User: How does this 65-residue minibinder sit on its target, an HTH tetR-type domain-containing protein from Mycobacteriales?

Target: MQILEVSGFPALTASALCDQMAVTRGSFYHHFASFDEFVDGLLAHWERQYSRELISESAGLQELSVMLQRQAQMAVSLPHGAEVAFRVWGTVNPRVAAAQKRVDQLRHDGLAQSLIDHGVPQATATVYAEIARSALIGAQMTGITPDRMLGMYDELSGFVTARAADIAV

Starting design: MNVLEEFANLMLAAEDNPEIAEVASEVFDEMMDDAGDDNPEALLSEEGIRAFLRATRRELPRRLQ

Computed backbone of the complex, before any changes:
């Protein structure tokens, strides 16, 4: 049934109509109790799409340099405008800031673990992951082009690859 | 423009403007009413977010004038 203005009635609230259709109201508010919960769901969706899936796709690659090249390509292809907009929004909204902190942590931990799985010592992997994440955020917030971002990652990858080769000797 | 970028910009503006926040909330309520028993997670799709943004952009000039 469509919601229409009924002649001669005061405007009915959505709550009053849902009470008459109890099943609809229960389902409606159970899933999204308020607009704030819709915003939280959207933040969780963004977190899932642009963190876990990015890390998971590259984790199975066998060679360190190939894995790092794939991570760089995926990082450069992120929706940088959206990333910047969420980070700016997080400066005034604590729930957004918390979601962004989780995304930043997931990206760091995923890259560090992938490096460890490819034989990079944990201390080096942790520092590299911190540098890579910081470089991404800095490049996004200062408007560095995707081509320059890729160049930054190519240099970082060279450092960690050379470091891993030295340790193995 | 990415729909998530546009959404974040709208919400940032709503942080400082209660009328923007009110319009966004009212548009959301109307879309949820129109959905009825349909899957409300459809609003988390790109198409759902785009529809929300279009409806909000259409309503804001009317409210702010």
């Amino acid at each position: 049934m469509q919601i229409l203005e009924v002649s001669g009635f005061p405007a009915l609230t959505a709550s009053a109509l849902c009470d008459q259709m109890a099943v609809t109201r229960g389902s409606f508010y159970h899933h999204f109790a308020s607009f704030d919960e819709f915003v939280d769901g959207l933040l969780a969706h963004w977190e899932r799409q642009y963190s876990r899936e990015l890390i998971s796709e590259s984790a199975g690659l066998q060679e360190l340099s190939v894995m790092l090249q794939r991570q760089a390509q995926m990082a450069v292809s992120l929706p940088h405008g959206a990333e910047v907009a969420f980070r700016v929004w997080g400066t005034v909204n604590p729930r957004v800031a918390a979601a962004q902190k989780r995304v930043d942590q997931l990206r760091h931990d995923g890259l560090a673990q992938s490096l460890i799985d490819h034989g990079v010592p944990q201390a080096t992997a942790t520092v590299y992951a911190e540098i890579a994440r910081s470089a991404l955020i800095g490049a996004q917030m200062t408007g560095i082009t995707p081509d320059r971002m890729l160049g930054m990652y190519d240099e970082l990858s060279g450092f960690v690859t050379a470091r891993a080769a030295d340790i193995a000797v | 423009m990415n729909v998530l970028e546009e959404f974040a910009n709208l919400m940032l503006a709503a942080e400082d403007n209660p009328e923007i926040a009110e319009v966004a909330s009212e548009v959301f309520d109307e879309m949820m009413d129109d959905a009825g028993d349909d899957n409300p997670e459809a609003l988390l799709s790109e198409e759902g977010i785009r529809a929300f943004l279009r409806a909000t952009r259409r309503e804001l000039p009317r409210r702010l004038q």

Expert: All structures and outcomes here are computed predictions, with no experimental confirmation. The binder's first helix lays Leu4, Phe7, Ala8, Met11 and Leu12 across a hydrophobic target surface that includes Phe35, Phe38, Leu42, Phe86 and Trp89, while its Glu15 hydrogen-bonds to target Trp89 and Asn93. Binder Phe28 in helix 2, Leu43 and Leu44 in helix 3, and Ile49 and Phe52 in helix 4 gather around target Phe35, Phe38 and Leu42. This is the first baseline, the best design so far.

User: Quick sanity check on E5L, A8L, M11I and L43V: gain, loss, or wash?

Expert: A large predicted loss, with no reliable pose. In the baseline, binder Ala8 sits against target Ala85 and Phe86, and binder Met11 against Phe35 and Trp89. Leucine may crowd the first site and isoleucine may fit the second poorly, but neither edit is isolated.

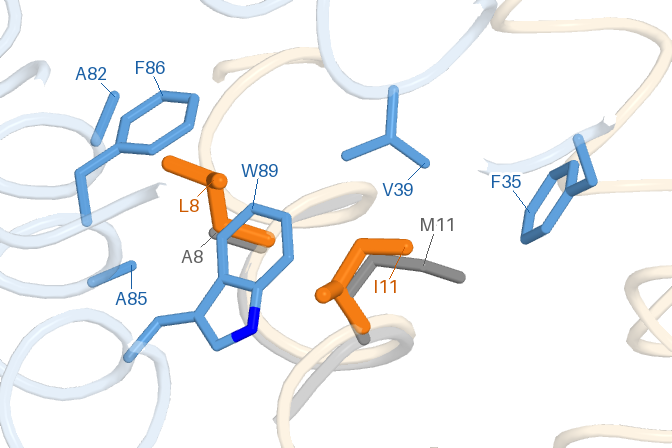
A8L and M11I overlaid on the baseline pose near target Phe35, Ala85, Phe86 and Trp89, with old side chains gray, new ones orange and target residues blue. In every panel, a dashed line is a polar contact in that particular model; only those that persist from model to model count as bonds in the text.

User: Explain how E5I, M11I and I49M change binding.

Expert: They sharply erode predicted binding, leaving the placement uncertain. Binder Glu5 normally meets target Gly81 and Ala82, and binder Ile49 meets Leu42. Losing the flexible Met11 is a suspect shared with the previous design, but so is losing Glu5.

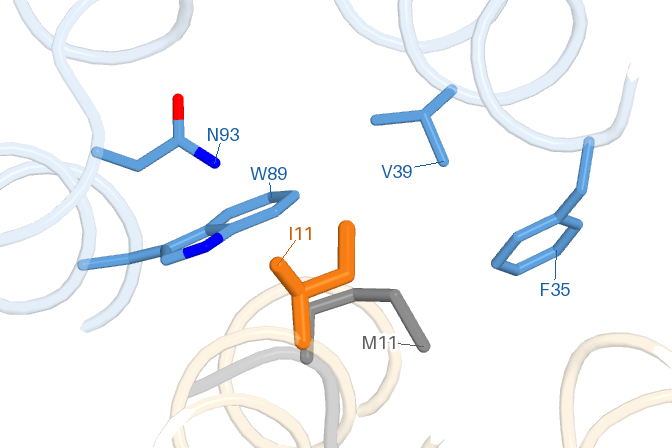
M11I overlaid on the baseline pose near target Phe35 and Trp89.

User: Is the design with A21Q, M32R, P40S and E46D better, worse, or the same as the baseline?

Expert: Better in the prediction, so it becomes the baseline. Binder Arg32 trades methionine's packing against target Phe28 and Phe32 for a hydrogen bond to the Ala33 backbone. Binder Ser40 trades proline's contact with target His31 for a bond to the Phe32 backbone. Hydrogen-bond donors plausibly suit this target loop, though the pose also shifts, bringing binder Asn39 onto target Cys18. Binder Gln21 only grazes the target, and Asp46 makes no lasting contact.

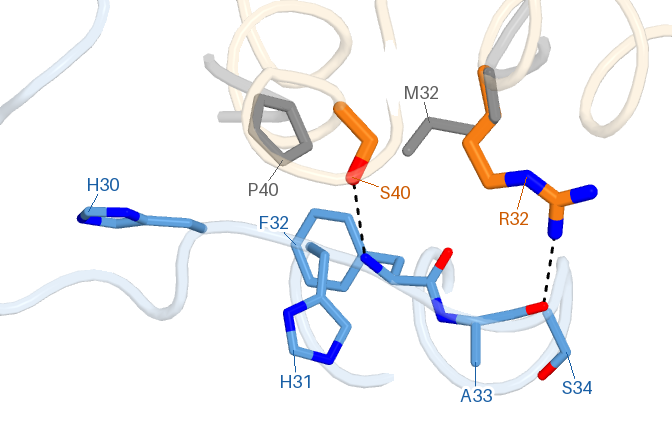
P40S and M32R by target His31, Phe32 and Ala33, with the old binder overlaid on the new pose.

User: Real talk, are F28H, E41D and L44F bad news for binding?

Expert: Yes, predicted binding suffers. Binder His28 still touches target Phe35 and Phe38, but is more polar than phenylalanine. The shorter binder Asp41 loses target Phe28 and Phe32, and binder Phe44 also loses Phe32. Poorer coverage of these rings may explain the drop.

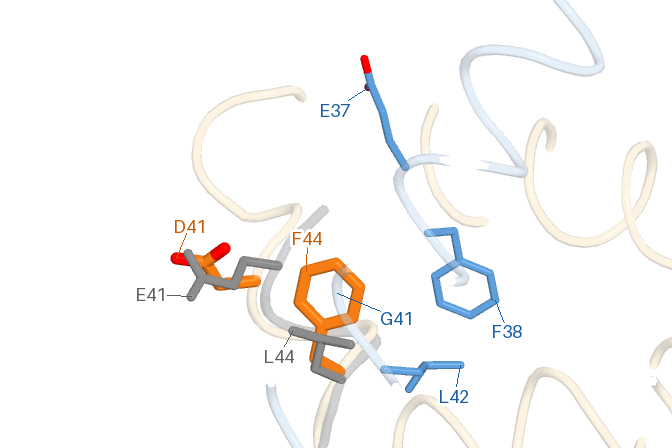
L44F and E41D with target Phe38, Gly41 and Leu42, the old binder overlaid on the new pose.

User: How would F7W, E15R and R54M change the interaction?

Expert: They are predicted to weaken it greatly. Binder Trp7 exchanges target Phe38 for Val39, and binder Arg15 loses glutamate's hydrogen bonds to target Trp89 and Asn93. Arginine's side chain cannot accept such bonds, which probably contributes. Binder position 54 has little contact to lose.

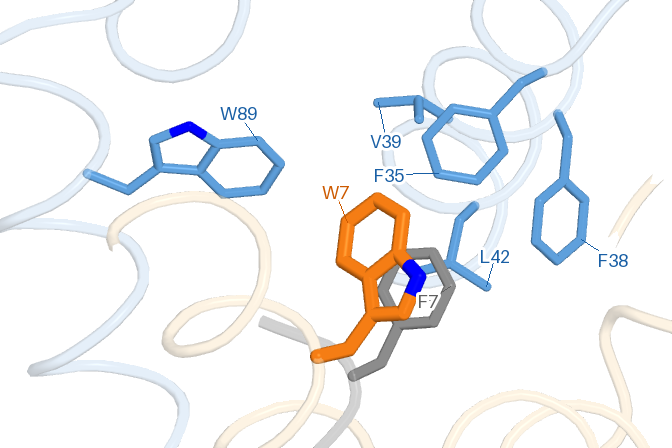
F7W among target Phe38, Val39, Leu42 and Trp89.

User: Quick check on E5F, M11V, D34V and A35N: gain, loss, or wash?

Expert: A large computed loss, without a trustworthy pose. Binder Asp34 and Ala35 only brush the target in the baseline, so suspicion falls more on helix 1, where valine lacks methionine's reach toward target Phe35 and Trp89.

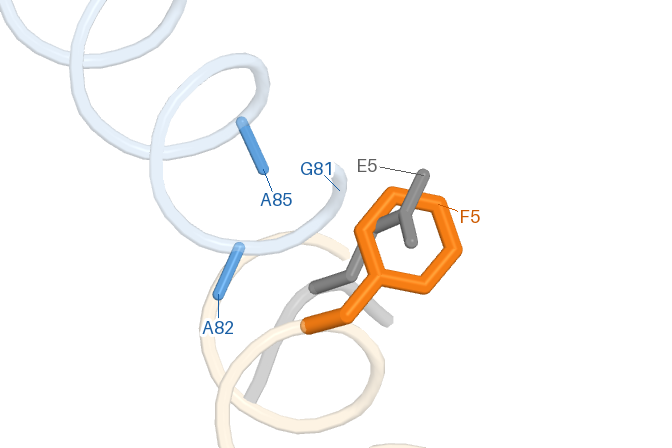
E5F beside target Gly81, Ala82 and Ala85.

User: Briefly, how do N2V, L4S and F7Y change binding?

Expert: They erode modelled binding. Binder Ser4 hydrogen-bonds to target Tyr50 and touches Phe86, but gives up Leu42. Binder Tyr7 loses target Phe38, while Val2 loses only glancing contacts. Hydroxyl groups may be a poor trade on this oily surface.

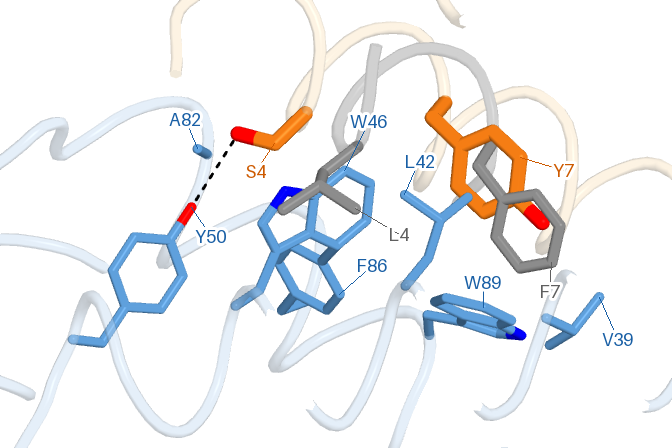
F7Y and L4S near target Leu42, Tyr50, Phe86 and Trp89.

User: Is the design with L4I, E5L, M11L and L12W better, worse, or the same?

Expert: Far worse by prediction, with no dependable placement. All four positions touch the target in the baseline, binder Met11 and Leu12 both at target Trp89. Every replacement is hydrophobic, which suggests that helix 1 needs the appropriate shape as well as greasiness.

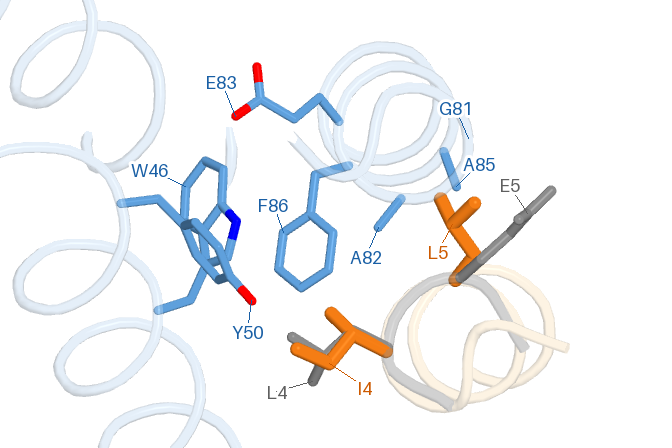
L4I and E5L overlaid on the baseline pose near target Tyr50, Gly81 and Ala82.

User: Are F7Y, M11Y and E15L bad news for binding?

Expert: Yes, expected binding suffers badly, and the pose is unresolved. All three original binder residues touch target Trp89. Two tyrosines may crowd that area, and leucine cannot make glutamate's hydrogen bonds.

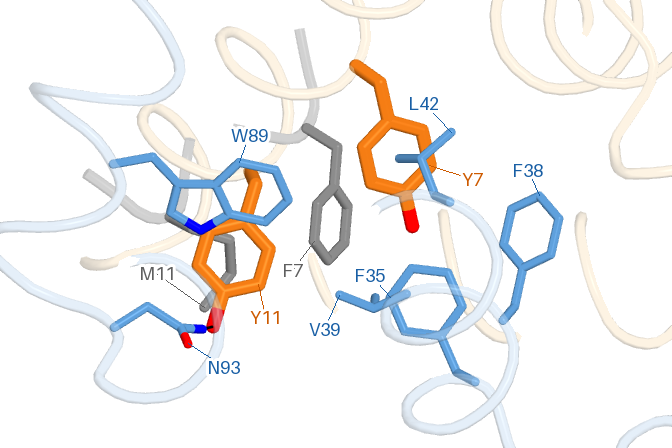
F7Y and M11Y near target Phe35, Phe38 and Trp89.

User: How would E5L, A8L, M11I and S40P change the interaction?

Expert: They would weaken it greatly in the prediction, which settles on no credible arrangement. The helix 1 edits repeat those of the first design, and proline removes the binder Ser40 donors available to the target Phe32 backbone. Their separate costs are unknown.

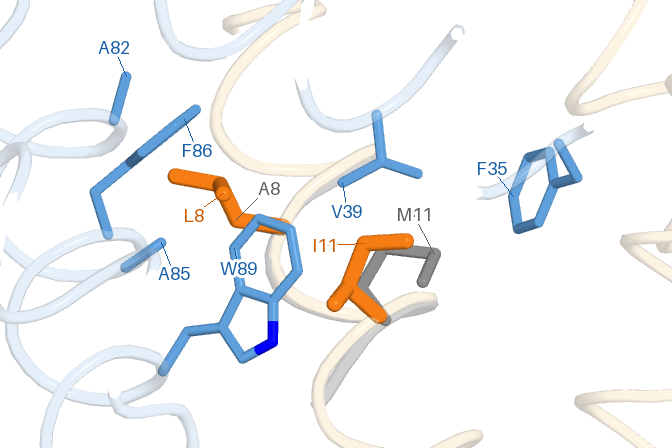
A8L and M11I overlaid on the baseline pose near target Phe35, Ala85, Phe86 and Trp89.

User: Sanity check on N9Y, M11R, S40L and L43I: gain, loss, or wash?

Expert: A large predicted loss. Binder Arg11 keeps methionine's partners and adds a salt bridge to target Asp36, binder Tyr9 rests on target Ala85, and binder Ile43 retains Phe38. However, binder Leu40 loses the backbone hydrogen bond, and Phe7 slips off target Trp89. Placing a charge among aromatic rings may cost more than the salt bridge returns.

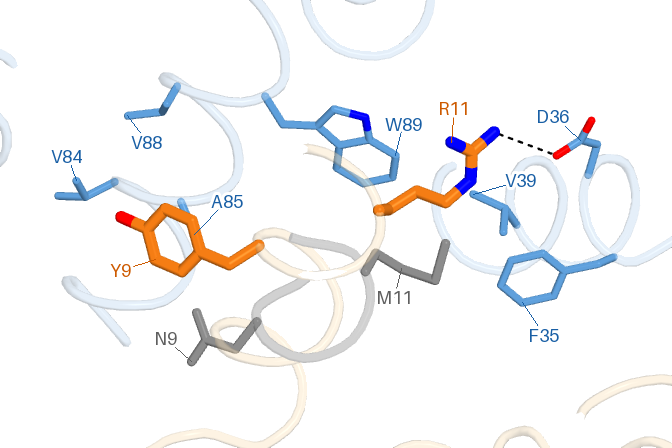
M11R and N9Y near target Phe35, Asp36, Ala85 and Trp89.

User: How do L4P, E15R, E30L and L43W change binding?

Expert: They severely erode computed binding. Binder Arg15 again lacks the bonds to target Trp89 and Asn93. Binder position 4 moves from target Leu42 and Tyr50 to Trp46 and Phe86 as the pose shifts. Binder Trp43 keeps target Phe38 and Leu30 stays off the interface, making helix 1 the likelier cause.

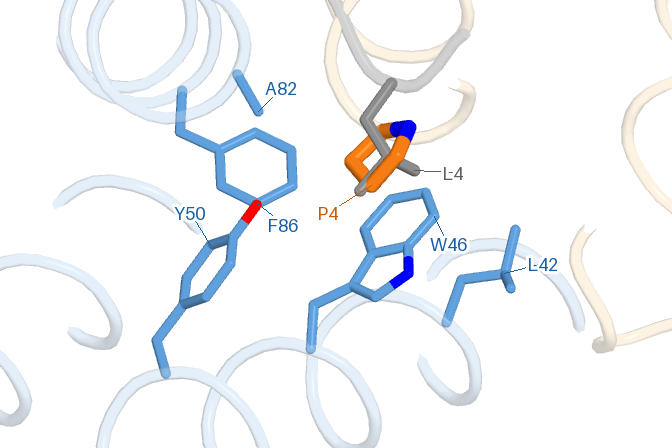
L4P among target Leu42, Trp46, Tyr50 and Phe86.

User: Is the design with E5R, L12K, F28K and L44I better, worse, or the same as the baseline?

Expert: Far worse, according to a prediction that cannot place it reliably. Lysines replace binder Leu12, on target Trp89, and binder Phe28, on target Phe35 and Phe38. Burying charges at these hydrophobic contacts is probably costly.

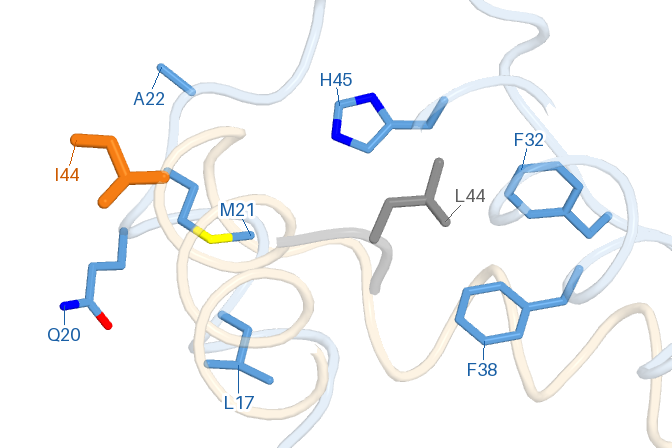
L44I overlaid on the baseline pose near target Met21, Phe32 and Phe38.

User: Real talk, are N9S, E15S, E41D and S45V bad news?

Expert: Yes, predicted binding falls steeply, and no convincing pose emerges. Binder Ser15 may be too short to bridge target Trp89 and Asn93, and binder Asp41 may fall short of target Phe28 and Phe32. Neither idea can be checked without a pose.

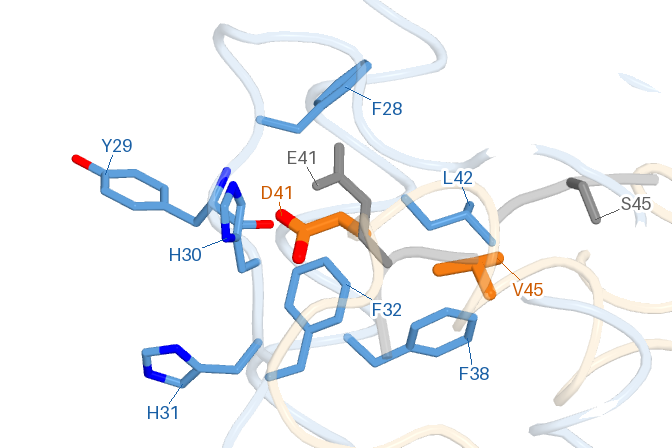
E41D and S45V overlaid on the baseline pose near target Phe28, Phe32 and Phe38.

User: How would F7L, E41D and L44R change the interaction?

Expert: They are expected to weaken it greatly. Binder Leu44 nestles among target Phe32, Phe38, Gly41 and Leu42, whereas arginine abandons that patch for His30. Binder Leu7 loses target Trp89, and binder Asp41 disengages. Lost hydrophobic packing is the likely common thread.

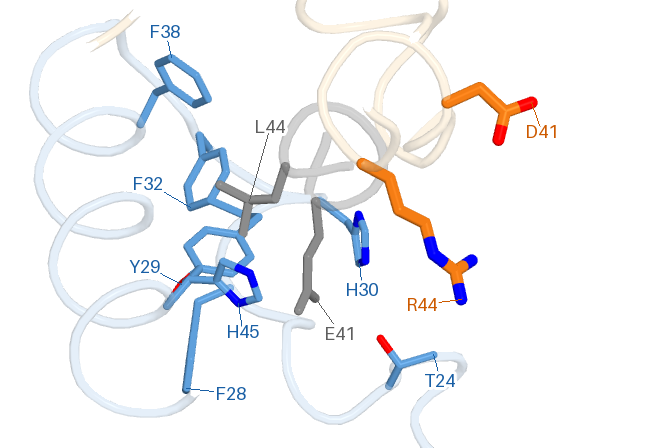
L44R and E41D near target Phe28, His30, Phe32 and Phe38.

User: Quick check on E5F, S25G, F28I and L44M: gain, loss, or wash?

Expert: A large modelled loss. Binder Phe5 adds target Ala85, but binder Gly25 and Ile28 both let go of target Phe35, and binder Met44 loses Phe32. Uncovering those rings probably hurts, and glycine may also loosen helix 2.

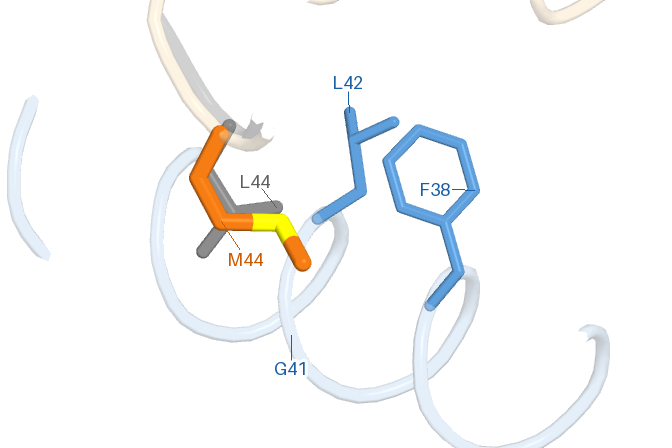
L44M by target Phe38, Gly41 and Leu42, with the old binder overlaid on the new pose.

User: Explain briefly how L12I, S25E and M31L change binding.

Expert: They boost predicted binding, and all three join the baseline. Binder Ile12 keeps target Trp89 and adds Val88, extending the hydrophobic contact. Binder Glu25 stays on target Phe35 despite the like charge of nearby Asp36, while binder Leu31 loses target Ala14. The shifted pose moves binder Ser40's hydrogen bond to the target His30 backbone. Ile12 is a plausible contributor, but its effect is not isolated.

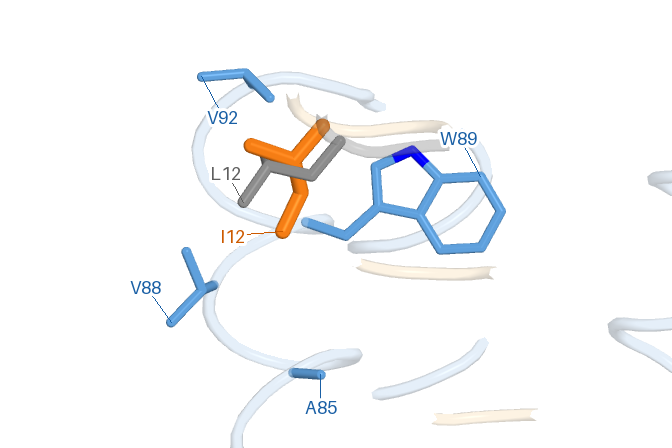
L12I beside target Val88 and Trp89.

User: Is the design with N2D, M11G and D38R better, worse, or the same as this baseline?

Expert: Worse, by prediction. Binder Gly11 loses target Phe35 and only skims Trp89, probably leaving a gap, and binder Asp2 loses target Ala82. In a binder loop, Arg38 reaches target Tyr29 but approaches target Arg25, which may repel it.

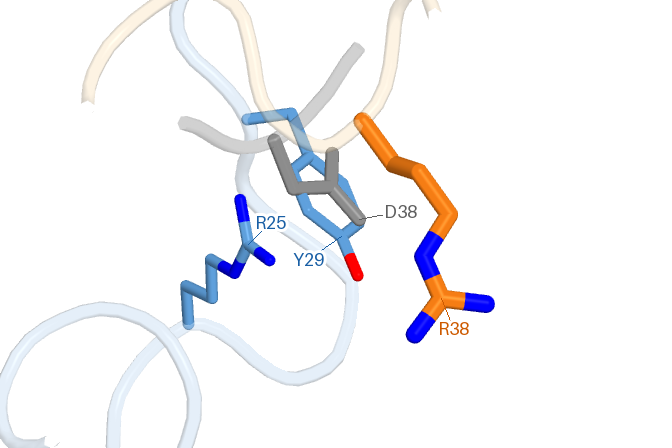
D38R near target Arg25 and Tyr29.

User: Are M11G, N39A and S45T bad news for binding?

Expert: Yes, computed binding suffers. Binder Gly11 again gives up most of methionine's packing. Binder Ala39 stays clear of the target, and Thr45 gains target Met21. Both glycine designs decline, which points toward position 11 without proving it.

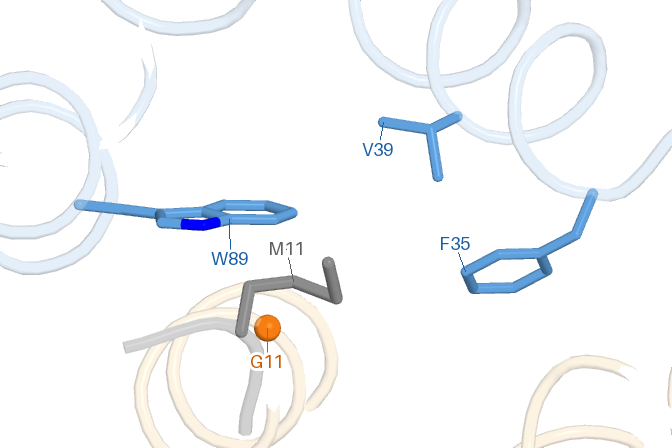
M11G near target Phe35, Val39 and Trp89.

User: Which design is best overall, and what does this target want?

Expert: The best predicted design carries A21Q, M32R, P40S and E46D, plus L12I, S25E and M31L. It ranks above the start, and its interface is modelled with confidence.

Final design: MNVLEEFANLMIAAEDNPEIQEVAEEVFDELRDDAGDDNSEALLSDEGIRAFLRATRRELPRRLQ

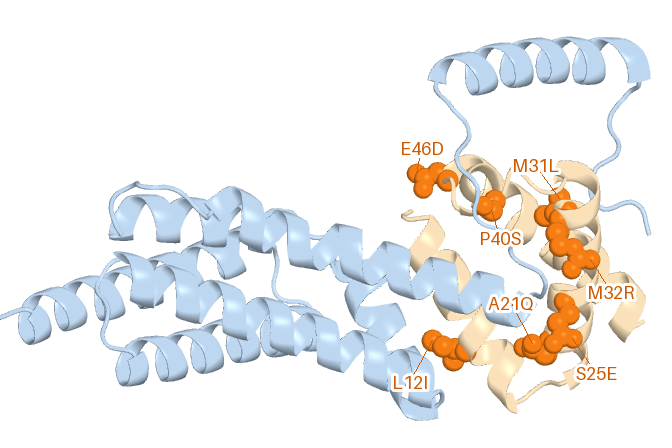
The final complex, with the target pale blue, the binder pale orange and side chains that differ from the start as orange spheres.

Because the edits come in groups, preferences at single positions are inferences. The predictions favor a closely fitted hydrophobic face over target Phe35, Phe38, Leu42, Phe86 and Trp89. On the binder, that means phenylalanine at 7 and 28, leucine at 4 and 44, a small alanine at 8, a flexible methionine at 11 and an aliphatic residue such as isoleucine at 12.

At the rim, they favor hydrogen bonds: binder Glu15 as an acceptor for target Trp89 and Asn93, and binder Arg32 and Ser40 as partners for the target backbone from His30 to Ala33. They also favor keeping binder Glu5 beside target Gly81 and Ala82.

The predictions disfavor designs that replace binder Met11 or Glu15, enlarge Ala8, or put polar or charged groups into the hydrophobic face, even when a new salt bridge or hydrogen bond appears in exchange.